The target is an excisionase family DNA-binding protein from Deinococcus, or possibly one domain of it.

Target sequence: MPRRKQDSGRELVPLVYTVQEVLASLNLSRNSVLKLLKNGELSSQKFGRKWLVPREAVQTFLHRHAEGQDE

The site is mostly helical. It offers a hydrophobic surface that includes Y17, L26, L28, L36, V58, F61 and L62, with polar residues such as S25, K35, Q59, H63 and H65 alongside. The binder is a nanobody, and both chains are numbered sequentially, with no antibody numbering scheme.

Starting nanobody: QVQLVESGGGVVQPGRSLRLSCAASGSISSIRLMGWYRQAPGKQRELVASILAPPFGTNYADSVKGRFTISRDNSKNTMYLQMNSLKPEDTAVYYCYALALRLVGSDDFRPENYWGQGTQVTVSS

Predicted structure:
């Protein structure tokens, strides 16, 4: 099966991330990230007690806020 | 406050290359996405390429995939757009863009959008 990510470069990048990885990379609080997961703004899959956040979900989240499309 | 300063635009022949630079200064630690938008005469502004905070990667408009490459030099707080195989339809004003996320209280945030002044790229025979 080819890589899920299109042309992300030659390095292997994780397809999913933990809440801790997301908050560290985005410099957001844990509560902020959990709120985004619970309200669906940050797409994710809950596996047991852990959230798994697809790389694509973070990309979509950032681009949604980048363009100010809601206004 | 974040300030963005573009450079590198110009007039080139089709098939040639240009490299745009965008230097960021100010409160840059809160930036989570940087990118390039362009606006051609008579058209709406469109996203060309973006680079997200590591490890979340890069994105490209379909029209520039394989020809343009976005990159970032964190030591210089500078983002680049390498534009190869330029075509007349790439003619536009190119704007540097940054999205910052600023924490608000204990469980919220404020997105802040910053734009550069624009740099003209003209691809003409």
């Amino acid at each position: 099966m080819p890589r899920r990510k299109q042309d992300s470069g030659r390095e292997l990048v994780p397809l999913v991330y933990t809440v801790q990885e997301v908050l560290a990379s985005l410099n957001l609080s844990r509560n902020s990230v959990l709120k985004l997961l619970k309200n669906g703004e940050l797409s994710s899959q809950k596996f047991g007690r852990k959230w798994l956040v697809p790389r694509e979900a973070v990309q979509t989240f950032l681009h949604r806020h980048a363009e100010g499309q809601d206004e | 406050q974040v300030q963005l300063v573009e450079s590198g635009g110009g007039v080139v022949q089709p098939g040639r290359s240009l490299r745009l630079s965008c230097a960021a200064s100010g409160s840059i630690s809160s930036i989570r996405l940087m990118g390039w938008y362009r606006q051609a005469p008579g058209k709406q502004r469109e996203l060309v390429a973006s680079i997200l905070a590591p490890p979340f990667g890069t994105n490209y408009a379909d029209s520039v995939k394989g020809r343009f490459t976005i990159s970032r030099d964190n030591s210089k707080n500078t983002m680049y757009l390498q534009m190869n195989s330029l075509k007349p339809e790439d003619t536009a004003v190119y704007y540097c863009y940054a999205l910052a996320l600023r924490l608000v209280g204990s469980d919220d945030f404020r997105p802040e959008n910053y734009w550069g002044q624009g740099t003209q790229v003209t691809v003409s025979s």

Each mutant is built on the best design so far, the incumbent, and compared with it. Every structure, gain, loss and tie here is a computational estimate rather than a measurement.

Y97→R against the target: no predicted effect. The binder's Y97, at the base of CDR3, rests on the target's A66 and hydrogen-bonds to its backbone. The arginine mutant can't be placed reliably, so its contacts are unknown. The tie suggests the ring is not essential, but the incumbent keeps it.

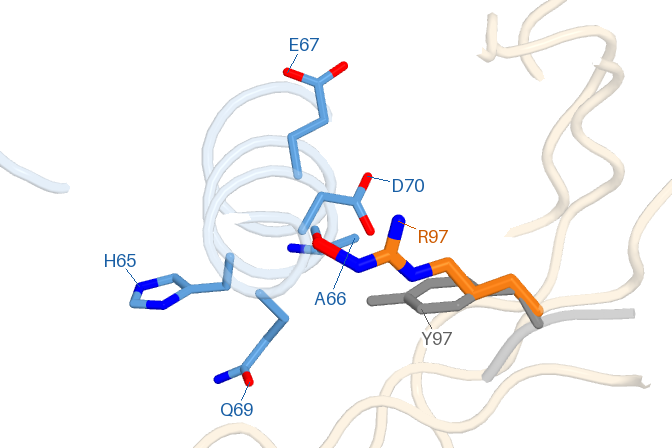
Y97→R near the target's H65, A66 and E67, with the old side chain in gray, the new one in orange and target residues in blue. Each close-up shows one of several predicted models, with close polar atoms joined by dashes; a bond that most other predictions lack is treated as absent in the text.

Here's my read on L99→F with F109→Y: probably a loss in affinity. In CDR3, L99 lies against the target's L62 and H65, while F109 sits among L28, L36, F61 and H65. The mutant's pose is uncertain. A bulkier ring at 99 could crowd the helix, and a hydroxyl at 109 could be costly to bury, but either might be responsible.

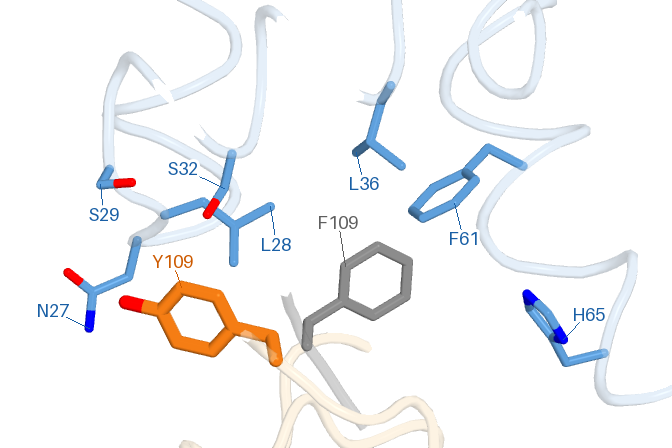
F109→Y with the target's L28, L36, F61 and H65.

The model says R32→L weakens the interface with the target. In CDR1, the binder's R32 leans on the target's L26 and hydrogen-bonds to its backbone. Leucine can offer a greasy surface but no side-chain hydrogen bond, which may matter in this design, though no dependable pose confirms it.

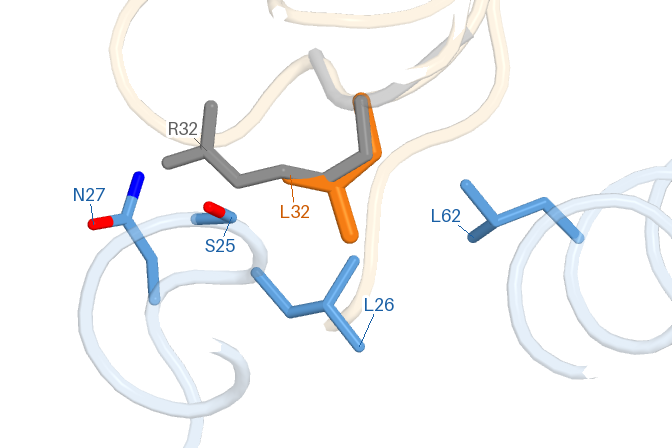
R32→L beside the target's S25, L26, N27 and L62.

P54→V vs. the incumbent: predicted to be weaker. This CDR2 proline makes a backbone hydrogen bond to the target's S25. Valine has the same carbonyl but lacks the ring that restrains the backbone, so I suspect proline helps hold the loop in shape. Where the mutant sits is unresolved.

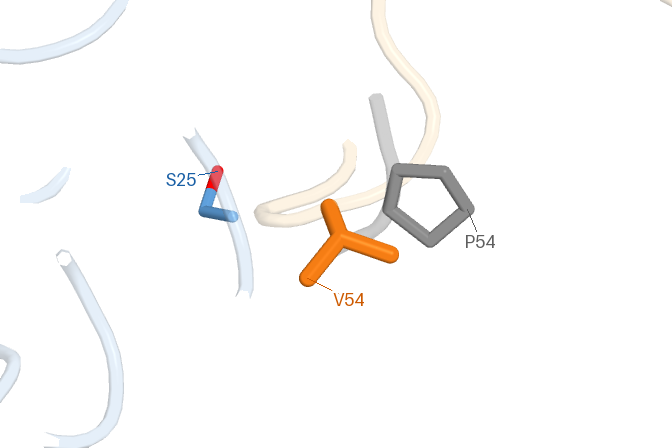
P54→V next to the target's S25.

The N59→G variant is predicted to bind about as well as the incumbent. The binder's N59, in CDR2, touches the target's H63, whereas glycine makes no lasting contact. That touch seems to be worth little here, and the incumbent stays.

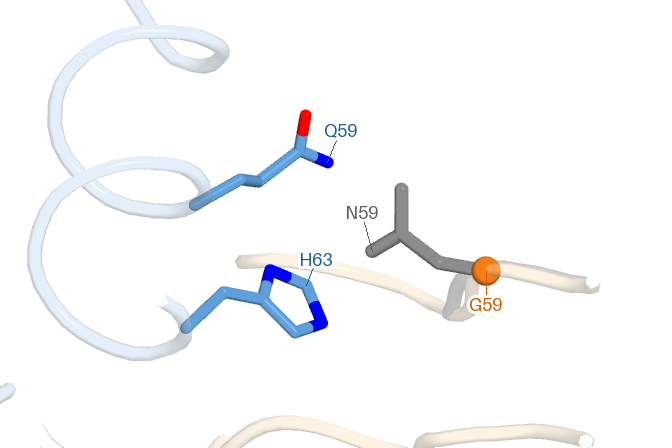
The binder's N59→G near the target's Q59 and H63.

F56→L against the target: favorable, by prediction. In CDR2, F56 lies against the target's Y17, S25, L26 and V58, with a backbone hydrogen bond to Q59. Leucine keeps Y17, S25 and V58, trades L26 for E21, and moves the backbone bond to S25.

The effects spread. The binder's framework residue Y37 gains a hydrogen bond to H63 and contact with H63 and A66, while its L52, P55 and N59 lose contact with the target's Q59, Y17 and H63, respectively. The benefit may come from this resettling more than from leucine's own contacts. This mutant becomes the incumbent.

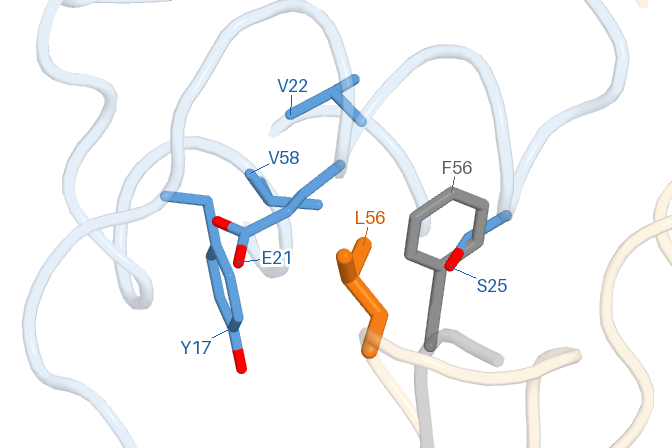
F56→L among the target's Y17, E21, V22, S25 and V58, with the old binder overlaid on the new pose.

My read on L52→M: probably a loss in affinity. The binder's L52, in CDR2, rests on the target's L62. Methionine is also hydrophobic but is longer and more flexible, so leucine's compact, branched shape may fit better. The mutant's placement is too uncertain to check.

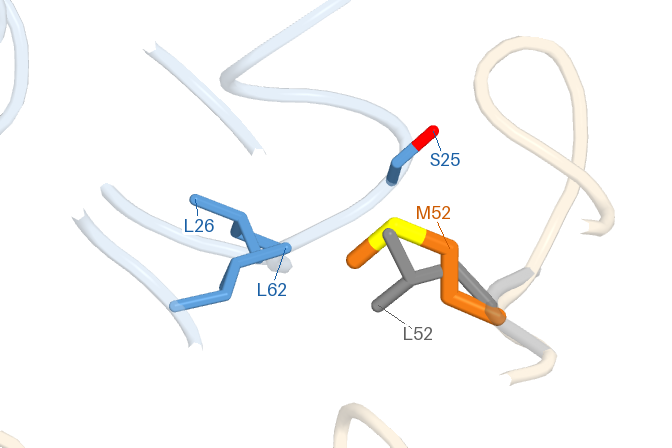
L52→M near the target's S25, L26 and L62.

The model says N59→R with N113→H strengthens the interface. In the incumbent, the binder's N59 hydrogen-bonds to the target's R55 and Q59; arginine lies against H63 instead. In CDR3, N113 hydrogen-bonds to the backbone of the target's H65, while histidine only grazes H65, A66 and E67.

The whole pose shifts. The binder's R32 gives up its bond to the L26 backbone and reaches L62, and Y37 leaves H63. The binder's P55 and L56 gain backbone hydrogen bonds to the target's R55 and Q59, respectively. The new seating may explain the gain, but neither substitution can claim it alone. Both are carried forward.

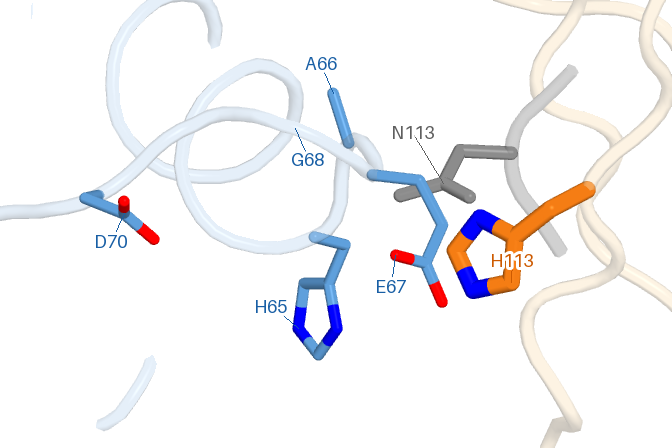
N113→H beside the target's H65, A66 and E67.

L52→A with L99→P vs. the incumbent: predicted to be much weaker. Both leucines press on the target's L62, with L52 also touching H63 and L99 touching H65. Alanine removes most of one hydrophobic side chain, and proline may distort the start of CDR3. Either could do the damage, and no reliable pose emerges.

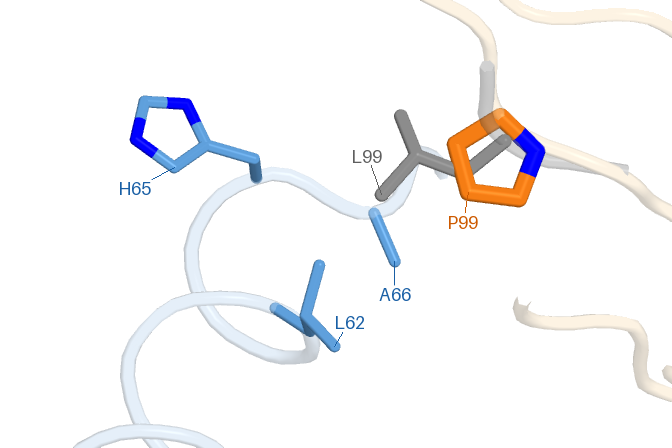
L99→P by the target's L62, H65 and A66, with the mutant overlaid on the earlier design's pose.

The variant with P111→N and H113→D is predicted to be a far weaker binder than the incumbent. In CDR3, P111 sits against the target's H65, with H113 brushing the same stretch. Losing proline could loosen the loop, and aspartate could put a negative charge near the target's E67. Both are guesses, since the substitutions come together and the pose is unclear.

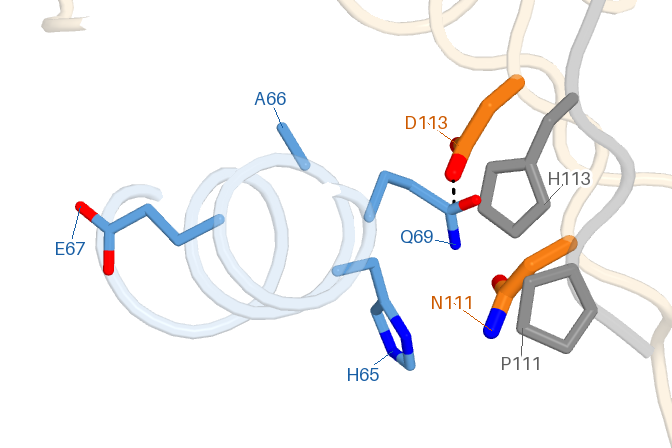
P111→N and H113→D near the target's H65, A66, E67 and Q69.

R32→Y against the target: strongly unfavorable in the model. The binder's R32 now hydrogen-bonds to the backbone of the target's S25 and lies along L26, N27 and L62. A stiff aromatic ring may be unable to follow arginine's flexible path, although there is no trustworthy structure to show a clash.

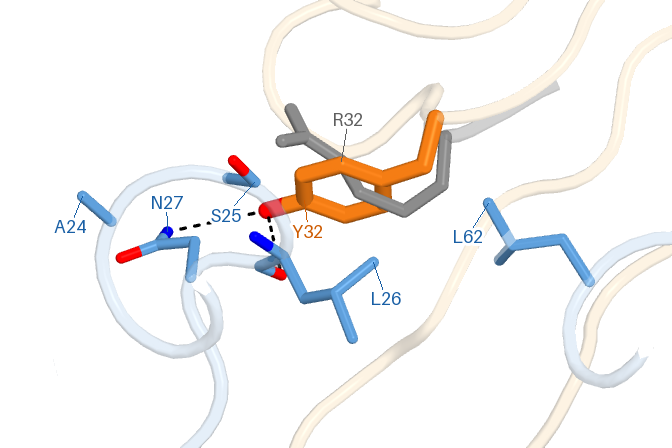
R32→Y with the target's S25, L26, N27 and L62.

My read on H113→L: probably a large loss in affinity. The binder's H113 makes only glancing contact with the target's H65, A66 and E67, and the leucine mutant has no settled pose. The contacts don't explain a drop this big. Perhaps the position needs some polarity, or helps shape CDR3.

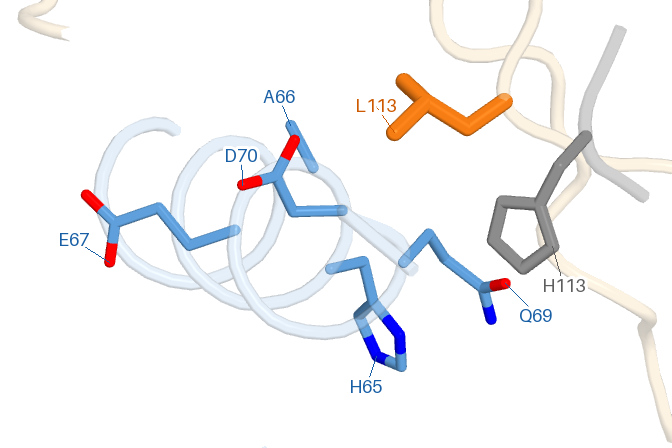
H113→L beside the target's H65, A66 and E67.

The model says P55→K with L56→I greatly weakens the interface. The binder's P55 and L56 make backbone hydrogen bonds to the target's R55 and Q59, and L56 also nestles against Y17, R55, V58 and Q59. Lysine removes a backbone restraint and adds positive charge near an arginine, while isoleucine branches closer to the backbone than leucine. Either might upset CDR2, but the mutant can't be positioned with confidence.

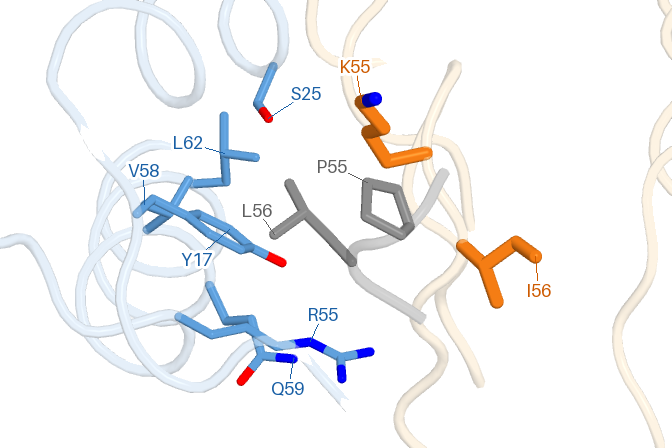
P55→K and L56→I near the target's Y17, R55, V58 and Q59, with the mutant overlaid on the earlier design's pose.

R32→A vs. the incumbent: predicted to be weaker. Alanine keeps contact with the target's L26 but loses N27, L62 and the hydrogen bond to the S25 backbone. Elsewhere, the binder's L56 gains S25 and L99 gains A66. Against that, P55 loses its bond to the target's R55, L56 loses side-on contact with Q59, and L101 leaves L26. In this setting, arginine appears to help steady the neighboring loops.

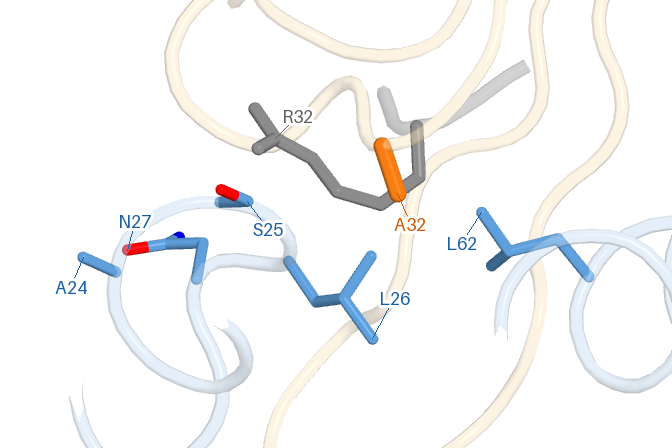
R32→A beside the target's S25, L26, N27 and L62.

The variant with L52→A and H113→N is predicted to bind far more weakly than the incumbent. Alanine is probably too short to cover the target's L62 and H63 as L52 does, and asparagine restores the starting residue where H113 skims H65 to E67. The pose is uncertain. Both mutants containing L52→A fare badly, which casts suspicion on it, but each carries a second substitution.

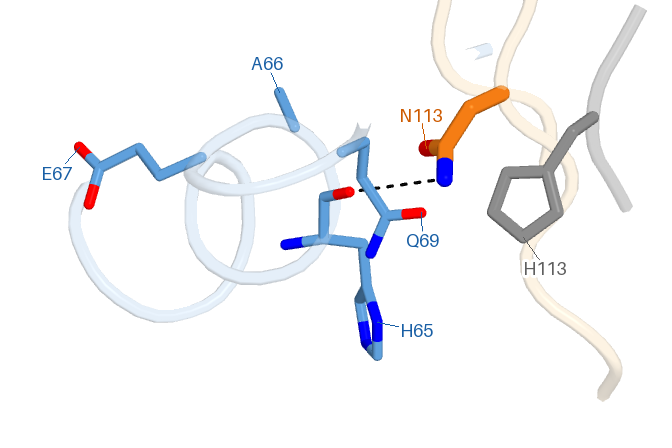
H113→N near the target's H65, A66 and E67.

L103→M against the target: predicted to be favorable. In CDR3, L103 touches the target's L28 and S29. Methionine keeps both and extends to the target's S32, although the binder's D108 loses its backbone hydrogen bond to that serine. A longer, pliable side chain seems to suit this spot where hydrophobic and polar surfaces meet. The mutant becomes the incumbent.

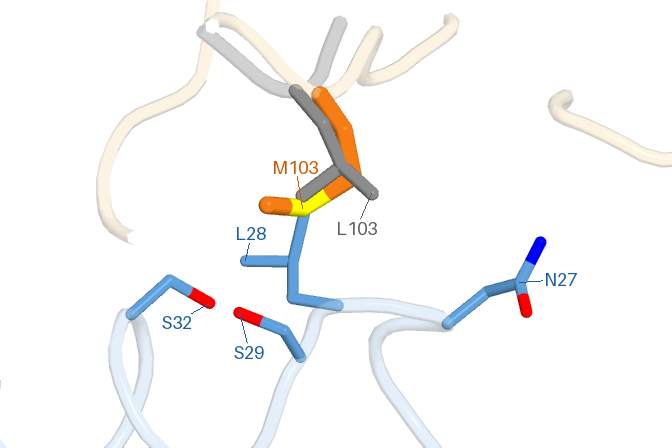
L103→M against the target's L28, S29 and S32.

Here's my read on R32→A with L56→F: probably a gain in affinity. Of arginine's contacts, alanine keeps only the target's L62. Phenylalanine retains leucine's contacts with Y17 and V58 and the backbone bond to Q59, and adds V22, S25 and L26, though it no longer lies against Q59. The binder's P54 regains its backbone bond to S25, while Y37 and Y97 lose their hydrogen bonds to the E67 backbone.

Both substitutions are kept, which is surprising: R32→A alone was a predicted loss, and leucine earlier beat phenylalanine at 56. Perhaps the ring covers L26 and S25 as arginine withdraws from them. The rest of the binder has changed too, so that cooperation remains an inference.

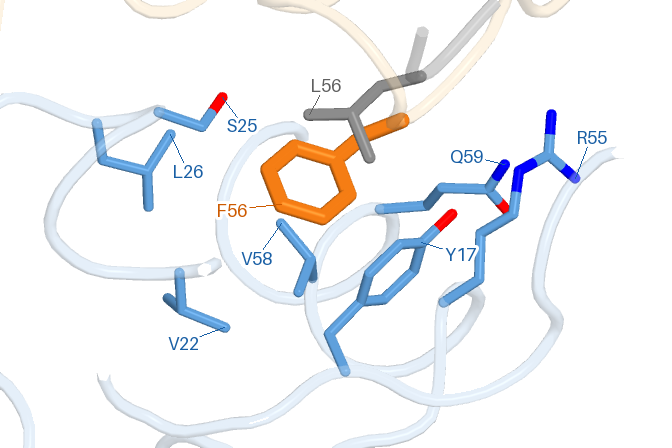
L56→F among the target's Y17, V22, S25, L26, V58 and Q59.

That mutant is the best design overall, with a confidently modelled interface and much stronger predicted binding than the start. It carries R32→A, N59→R, L103→M and N113→H, with position 56 back at phenylalanine.

Final nanobody: QVQLVESGGGVVQPGRSLRLSCAASGSISSIALMGWYRQAPGKQRELVASILAPPFGTRYADSVKGRFTISRDNSKNTMYLQMNSLKPEDTAVYYCYALALRMVGSDDFRPEHYWGQGTQVTVSS

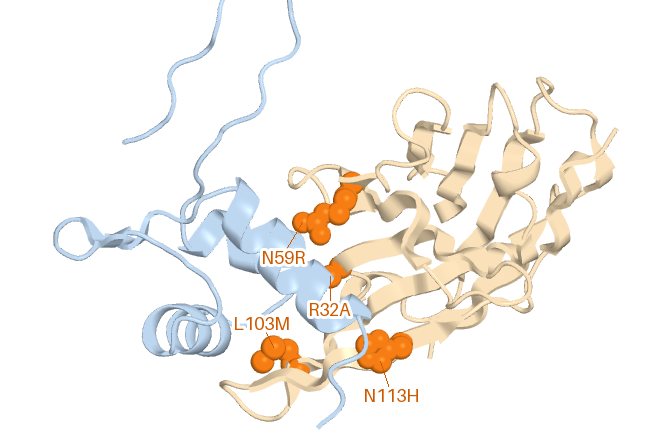
The final complex, with the target in pale blue, the binder in pale orange and the side chains that differ from the start as orange spheres.

For this target, the predictions favor broad hydrophobic coverage. The binder's L33, L52 and L99 gather around the target's L62, and F109 fills the patch formed by L28, L36, F61 and H65. L101 and M103 cover L28, with methionine preferred over leucine at 103. Position 56 takes a sizable hydrophobic side chain facing Y17 and V58, and whether leucine or phenylalanine does better depends on the rest of the design.

Polar contacts complete the modelled interface: the binder's S50 hydrogen-bonds to H63, D108 forms a salt bridge with K35, and the backbones of P54, F56 and S106 bond to the target's S25, Q59 and S29. The binder's R59 and H113 are favored as a pair, while position 97 seems more forgiving.

The predictions argue against leucine or tyrosine at binder position 32, and support alanine there only alongside F56. They also disfavor methionine at 52, valine at 54 and leucine at 113. On the weaker evidence of paired substitutions, they suggest keeping P55 and P111, not shrinking L52, and leaving L99 and F109 as they are.